Shaping a nanobody against a PASTA domain-containing protein

The target was a PASTA domain-containing protein from Actinomycetes, and the sequence used here may represent just one domain of it.

Target sequence: MTSQAGGSTQLHSNDPATKVGAFYLDALAEQGWTTTSKYQGQHSTNVVAKRGREGVTVQVSPSGSGSSISVTTYPVP

The binder was a nanobody, a single antibody domain of 113 residues.

Starting design: QVQLQESGGGLVQPGGSLRLSCAASGTIISNNTLGWYRQAPGKERELVASITSSGLEIYAESVEGRFTISRDNVKNTLYLQMNSLKPEDTAMYYCRDFDTGSWGQGTQVTVSS

Modelled complex:
Amino acid sequence: MTSQAGGSTQLHSNDPATKVGAFYLDALAEQGWTTTSKYQGQHSTNVVAKRGREGVTVQVSPSGSGSSISVTTYPVP
Amino acid sequence: QVQLQESGGGLVQPGGSLRLSCAASGTIISNNTLGWYRQAPGKERELVASITSSGLEIYAESVEGRFTISRDNVKNTLYLQMNSLKPEDTAMYYCRDFDTGSWGQGTQVTVSS
Repeated sequence: MTSQAGGSTQLHSNDPATKVGAFYLDALAEQGWTTTSKYQGQHSTNVVAKRGREGVTVQVSPSGSGSSISVTTYPVP
Repeated sequence: QVQLQESGGGLVQPGGSLRLSCAASGTIISNNTLGWYRQAPGKERELVASITSSGLEIYAESVEGRFTISRDNVKNTLYLQMNSLKPEDTAMYYCRDFDTGSWGQGTQVTVSS
């Protein structure tokens, strides 16, 4: 998997994980991603989406007083 | 037609500071999610920081606590304040408007002793 076709990015926000998770869910849809799976728990969010032959998984979890965000991209069939 | 123009890059010593600016025209940045990316030689362009229309700020872990994204809606300008710069921050820095898909042409930041 080339770095252009896949990758993992670690991000941080000072805002709560629920707010950041809701943002990512909406932002992916607005940017043309089709959500294929989502989990919105009391404290965390996991969204799996695809756009053409691109896949993305976003995990948002509490971290300290803010949020840790993992964005993983990969090719899909 | 959307245009994004970066400025403020330069040569700086480790530990130094720079402030990047991205002047926008043809779009109203207060309505959009904007961000800064960077690309070092031989590497992929990576997200550094982004800010949403509601002011939610998102940072790469590698720059957390050192960089601050902000914007001035009156001047229609996005900023990146970069403190405690390290050689690893050396890259071409690009402004992006996520809603329009537009990119600036970039400004070079070089951190070297």

The site on the target combined a strand running from Gln10 to Ser13, the loop just after it, and a helical face that included Val20, Phe23 and Tyr24. The starting nanobody met it mainly through its second binding loop, CDR2, and nearby framework residues. Positions are numbered sequentially along each chain, not by an antibody numbering scheme.

All structures here were models, and every effect on binding was predicted from them, not measured. In each round, a script made one or more swaps in the best design so far, the current lead, and the variant was compared with that lead.

Round 1. Asn32Ser and Thr52Ser, made together, increased predicted affinity. Position 32, in CDR1, had no stable contact with the target before or after. In CDR2, Ser52 rested against the target's Phe23 as threonine had, with one methyl group fewer. Elsewhere, the binder's Glu64 lost its hydrogen bond to the target's His12. These contacts did not explain the gain, and neither swap could be credited alone. Both went into the current lead.

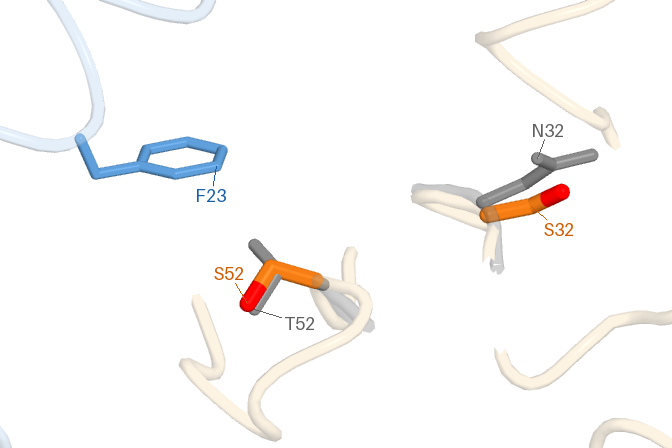
Thr52Ser and Asn32Ser are shown with the target's Phe23, with old side chains in gray, new ones in orange and target residues in blue. These views use one predicted model apiece and draw its polar contacts as dashes; the description keeps to bonds found in a majority of the models.

Round 2. Ser52Arg sharply decreased predicted affinity. Serine had sat against the target's Phe23, whereas the arginine variant could not be placed reliably on the target. A spot that accepted serine and threonine probably had too little room for a long, charged side chain. Ser52 stayed.

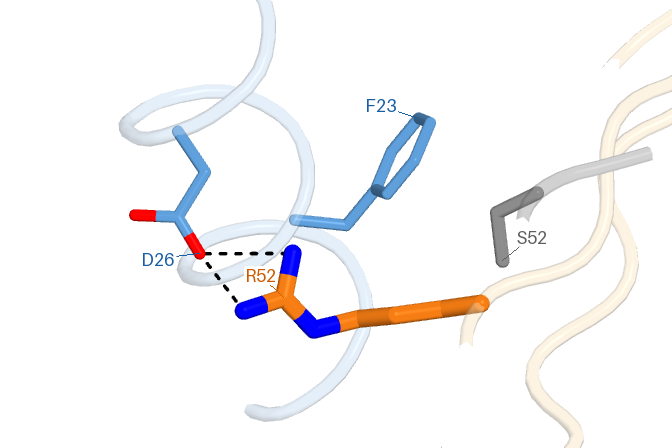
Ser52Arg is shown with the target's Phe23 and Asp26.

Round 3. With Tyr59Lys and Phe98Leu, predicted affinity decreased. Lys59 in CDR2 kept tyrosine's hydrogen bond to the target's His12, which ran from backbone to backbone and so needed no particular side chain. In CDR3, Phe98 had grazed the target's Gln31, while leucine found no lasting partner. The binder's Glu64 regained its hydrogen bond to His12. Losing either aromatic ring could have been the cause, and both swaps were dropped.

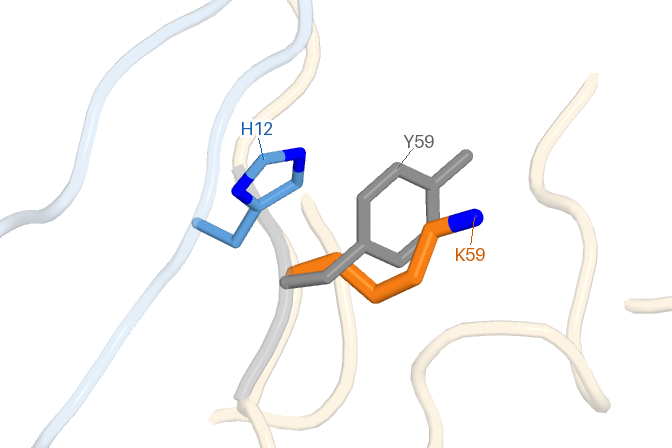
Tyr59Lys is shown with the target's His12.

Round 4. Ile58Leu brought a large decrease in predicted affinity. Ile58, in CDR2, had nestled among the target's Leu11, Phe23, Tyr24 and Ile69, a largely hydrophobic patch spanning strands and helix. The leucine variant had no dependable binding pose. Leucine is the same size as isoleucine but branches one carbon farther from the backbone, so shape was the likely problem. The lead kept Ile58.

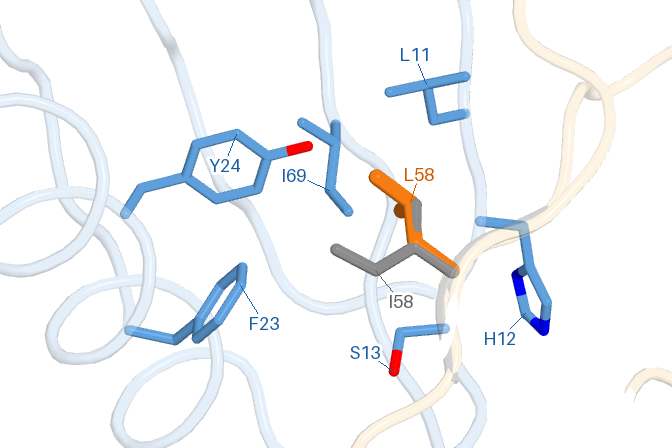
Ile58Leu, laid onto the earlier design's pose, is shown with the target's Leu11, His12, Ser13, Phe23, Tyr24 and Ile69.

Round 5. Predicted affinity decreased with Glu57Asn, and the swap was set aside. Both glutamate and asparagine at this CDR2 position made a hydrogen bond to the target's Ser13 that involved the backbone, and the binder's Glu64 again picked up its bond to His12. The swap shortened the side chain and removed a negative charge, but the contacts offered no clear reason for the loss.

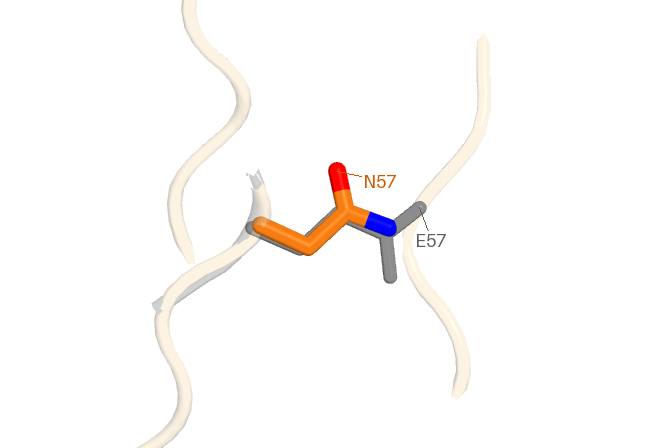
Glu57Asn is shown with no target residue close enough to be drawn.

Round 6. Leu56Phe decreased predicted affinity steeply. Leu56, also in CDR2, had lain against Lys19, Val20 and Phe23 on the target's helix, and with phenylalanine the complex no longer settled into a trustworthy arrangement. The rigid ring was probably too bulky for a space that leucine filled well. Leucine was retained.

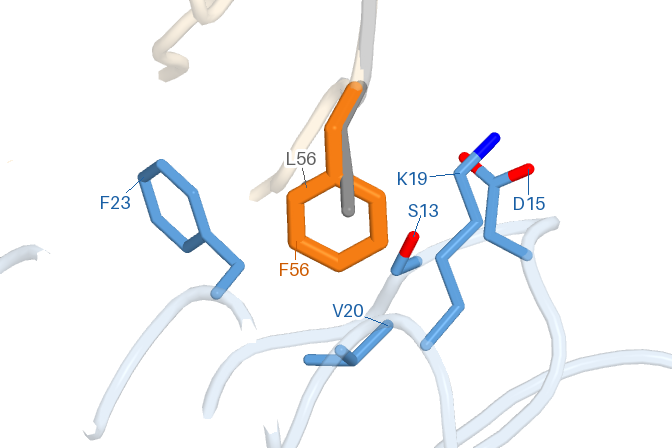
Leu56Phe, laid onto the earlier design's pose, is shown with the target's Ser13, Asp15, Lys19, Val20 and Phe23.

Round 7. Thr33Tyr increased predicted affinity. The short threonine in CDR1 had only brushed the target's Phe23, whereas tyrosine reached far enough to pack against it. Covering more of that hydrophobic ring with an aromatic side chain was a plausible source of the gain. Tyr33 joined the current lead.

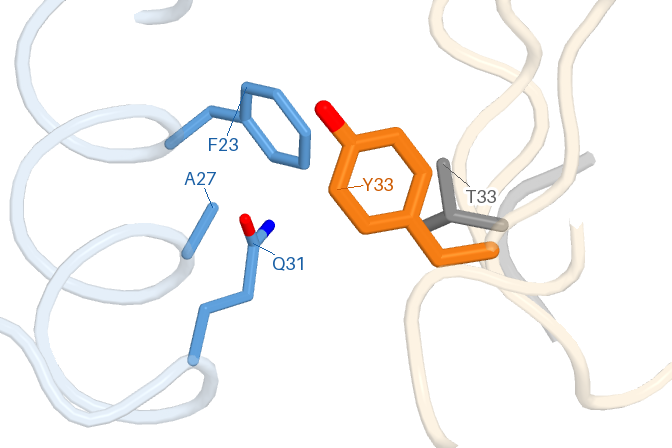
Thr33Tyr is shown with the target's Phe23, Ala27 and Gln31.

Round 8. Ile58Leu, now tried alongside Tyr33, again decreased predicted affinity by a wide margin. Isoleucine had still been seated among the target's Leu11, Phe23, Tyr24 and Ile69, and leucine once more left the pose uncertain. The added packing from CDR1 evidently could not compensate, so the lead was unchanged.

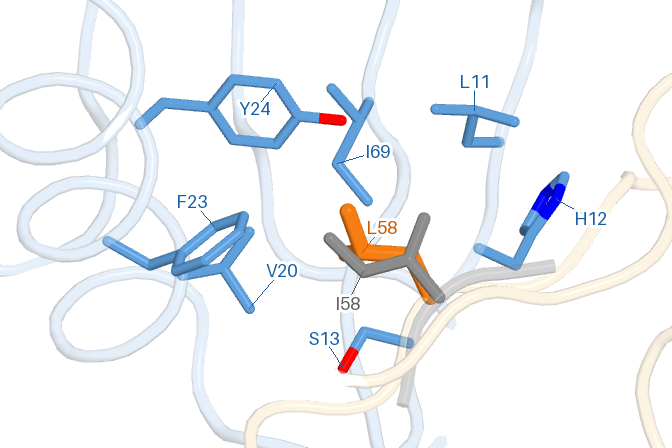
Ile58Leu is shown with the target's Leu11, His12, Ser13, Val20, Phe23, Tyr24 and Ile69.

Round 9. Pairing Tyr33Arg with Phe98Ala produced a large decrease in predicted affinity. Arg33 gave up tyrosine's packing on the target's Phe23 and only skimmed Ala27, Glu30 and Gln31, forming no salt bridge with the glutamate. Ala98 lost phenylalanine's faint contact with Gln31, and the binder's Leu56 lost its contact with the target's Asp15. Uncovering Phe23 may have contributed, though the two swaps could not be separated. Neither was kept.

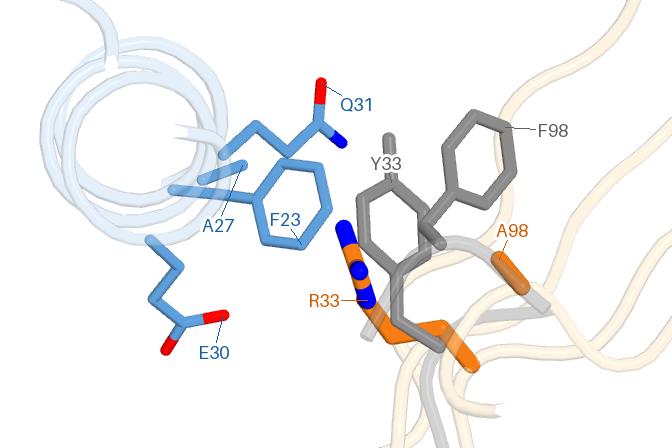
Tyr33Arg and Phe98Ala are shown with the target's Phe23, Ala27, Glu30 and Gln31.

Round 10. Leu56Phe, this time in the lead carrying Tyr33, greatly decreased predicted affinity. Leucine had fitted between the target's Asp15 in the loop and Lys19, Val20 and Phe23 in the helix. As before, the phenylalanine variant had no convincing placement, consistent with a tight space. It was discarded.

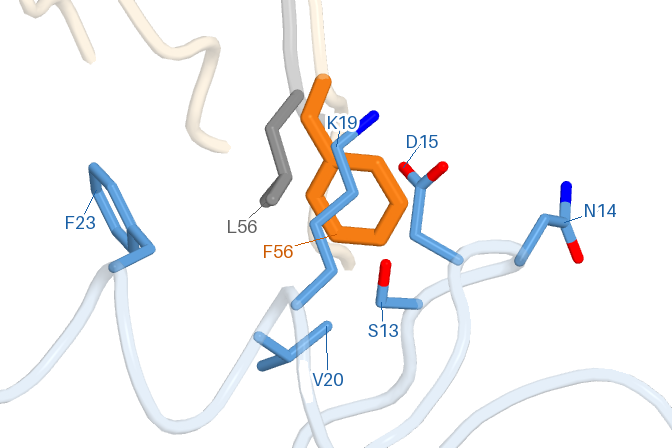
Leu56Phe, laid onto the earlier design's pose, is shown with the target's Ser13, Asn14, Asp15, Lys19, Val20 and Phe23.

Round 11. Predicted affinity increased with Tyr59Trp. Tryptophan preserved the backbone hydrogen bond to the target's His12 and added packing against His12, Ser13 and Asn14. Its broad double ring could lie along the strand and the start of the loop, which probably gave this position a side-chain grip that neither tyrosine nor lysine had supplied. This variant became the current lead.

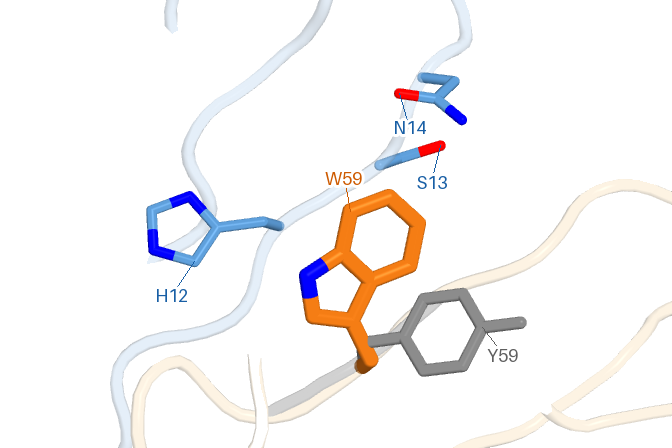
Tyr59Trp is shown with the target's His12, Ser13 and Asn14.

Round 12. Tyr33Phe decreased predicted affinity. Both rings packed against the target's Phe23, and they differed only by tyrosine's hydroxyl group. That suggested the hydroxyl was useful, although it made no identified hydrogen bond to the target and the contacts left its role unexplained. Tyr33 remained.

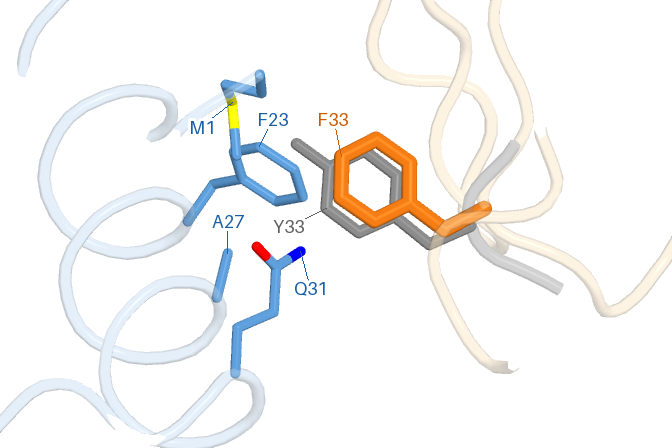
Tyr33Phe is shown with the target's Met1, Phe23, Ala27 and Gln31.

Round 13. Ile58His led to a steep decrease in predicted affinity. In place of isoleucine's fit against the target's Leu11, Phe23, Tyr24 and Ile69, there was no reliable pose at all. Histidine's flat, polar ring, which like leucine branches farther from the backbone, was probably a poor shape for this patch. The swap was rejected.

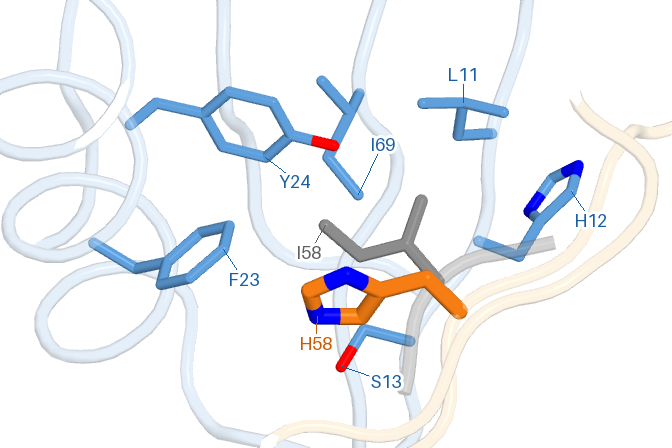
Ile58His is shown with the target's Leu11, His12, Ser13, Phe23, Tyr24 and Ile69.

Round 14. Leu56Phe combined with Glu57Asn decreased predicted affinity sharply. The lead had packed Leu56 against the target's Asp15, Lys19, Val20 and Phe23 and bonded Glu57 to Ser13, but the variant was too uncertainly placed to assign contacts. Each swap had already been unfavorable alone, and the result resembled that of Leu56Phe by itself. Neither was carried forward.

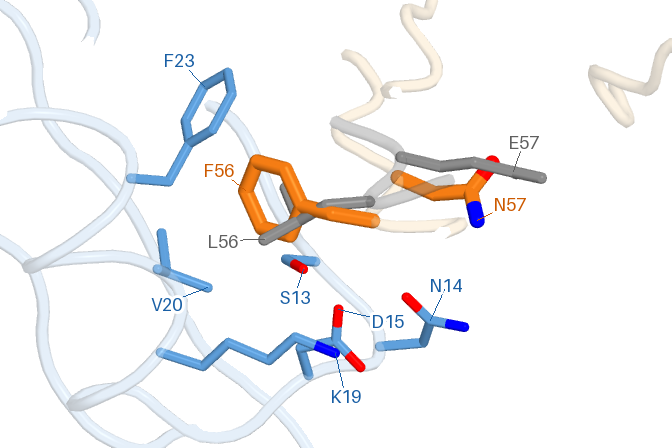
Leu56Phe and Glu57Asn are shown with the target's Ser13, Asn14, Asp15, Lys19, Val20 and Phe23.

Round 15. Leu56Ser caused a large decrease in predicted affinity. Serine hydrogen-bonded to the target's Asp15 and Lys19 but gave up leucine's packing, including that on Val20 and Phe23, and the binder's Ser52 also lost touch with Phe23. Elsewhere, the binder's Glu57 gained a backbone hydrogen bond with the target's Asn14, and its Glu44 packed on the target's Ser3 and bonded to that residue's backbone. The new polar contacts apparently could not replace the hydrophobic ones. With serine seemingly too small and polar, and phenylalanine too large, Leu56 stayed.

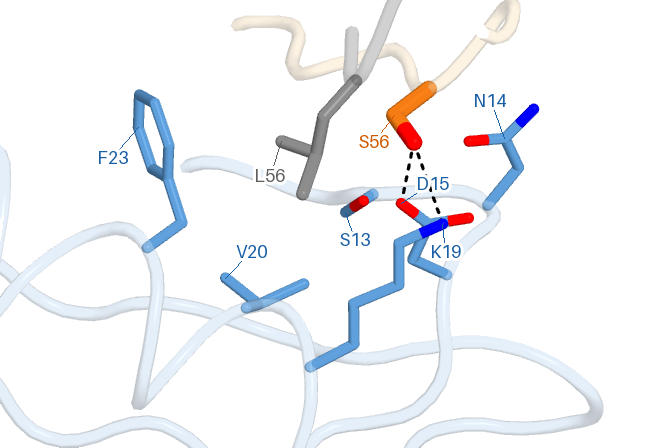
Leu56Ser is shown with the target's Ser13, Asn14, Asp15, Lys19, Val20 and Phe23.

Round 16. Ile58Thr left predicted affinity essentially unchanged. Threonine made only light contact with the target's Leu11, His12, Ser13, Tyr24 and Ile69, and no longer packed on Phe23, so the contacts alone did not explain the tolerance. Unlike leucine and histidine, however, threonine branches at its first side-chain carbon, as isoleucine does. That shape may have mattered more than hydrophobicity, perhaps by steadying the extended backbone beside the target's strand. With no gain, the lead kept Ile58.

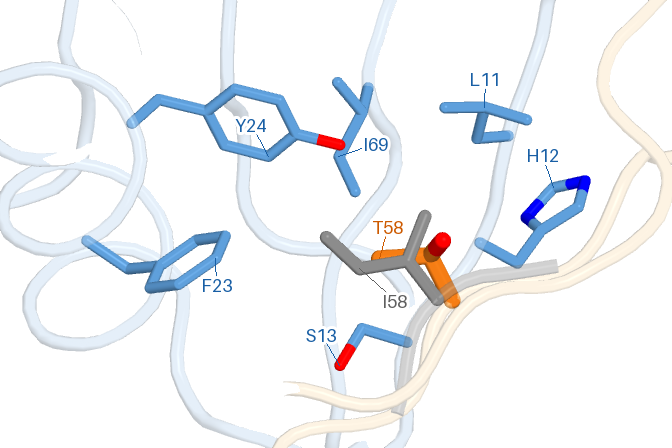
Ile58Thr is shown with the target's Leu11, His12, Ser13, Phe23, Tyr24 and Ile69.

The best design overall was the lead from round 11, carrying Asn32Ser, Thr33Tyr, Thr52Ser and Tyr59Trp. Its predicted affinity was far higher than that of the starting design, and its interface was modelled with confidence.

Final design: QVQLQESGGGLVQPGGSLRLSCAASGTIISNSYLGWYRQAPGKERELVASISSSGLEIWAESVEGRFTISRDNVKNTLYLQMNSLKPEDTAMYYCRDFDTGSWGQGTQVTVSS

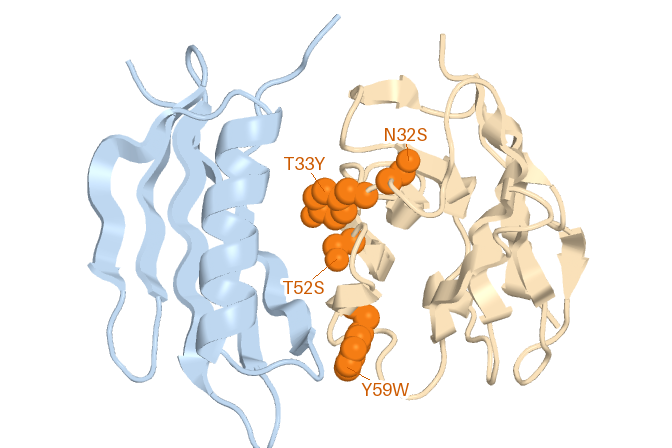
The whole final complex is shown with the target in pale blue, the binder in pale orange and the side chains that differ from the start as orange spheres.

The predictions favored a binder that held both the target's strand and the hydrophobic surface around its Phe23. Along the strand, the binder's Glu57, Trp59 and Glu61 made hydrogen bonds involving the backbone to the target's Ser13, His12 and Gln10, respectively. The framework's Leu47 and Glu64 added packing on the target's Leu11 and His12. Tryptophan's broad ring was preferred at binder position 59, and glutamate did better than asparagine at 57.

Around the target's Phe23, the predictions favored tyrosine at binder position 33, a small residue such as serine at 52, and a medium-sized hydrophobic leucine at 56. Position 58 suited a side chain branched next to the backbone, with isoleucine packing most fully and threonine tolerated.

They argued against bulky replacements at 52 or 56, leucine or histidine at 58, and removing the hydroxyl at 33. Extra hydrogen bonds were no guarantee of higher predicted affinity, least of all when they came at the cost of hydrophobic packing on the target's helix.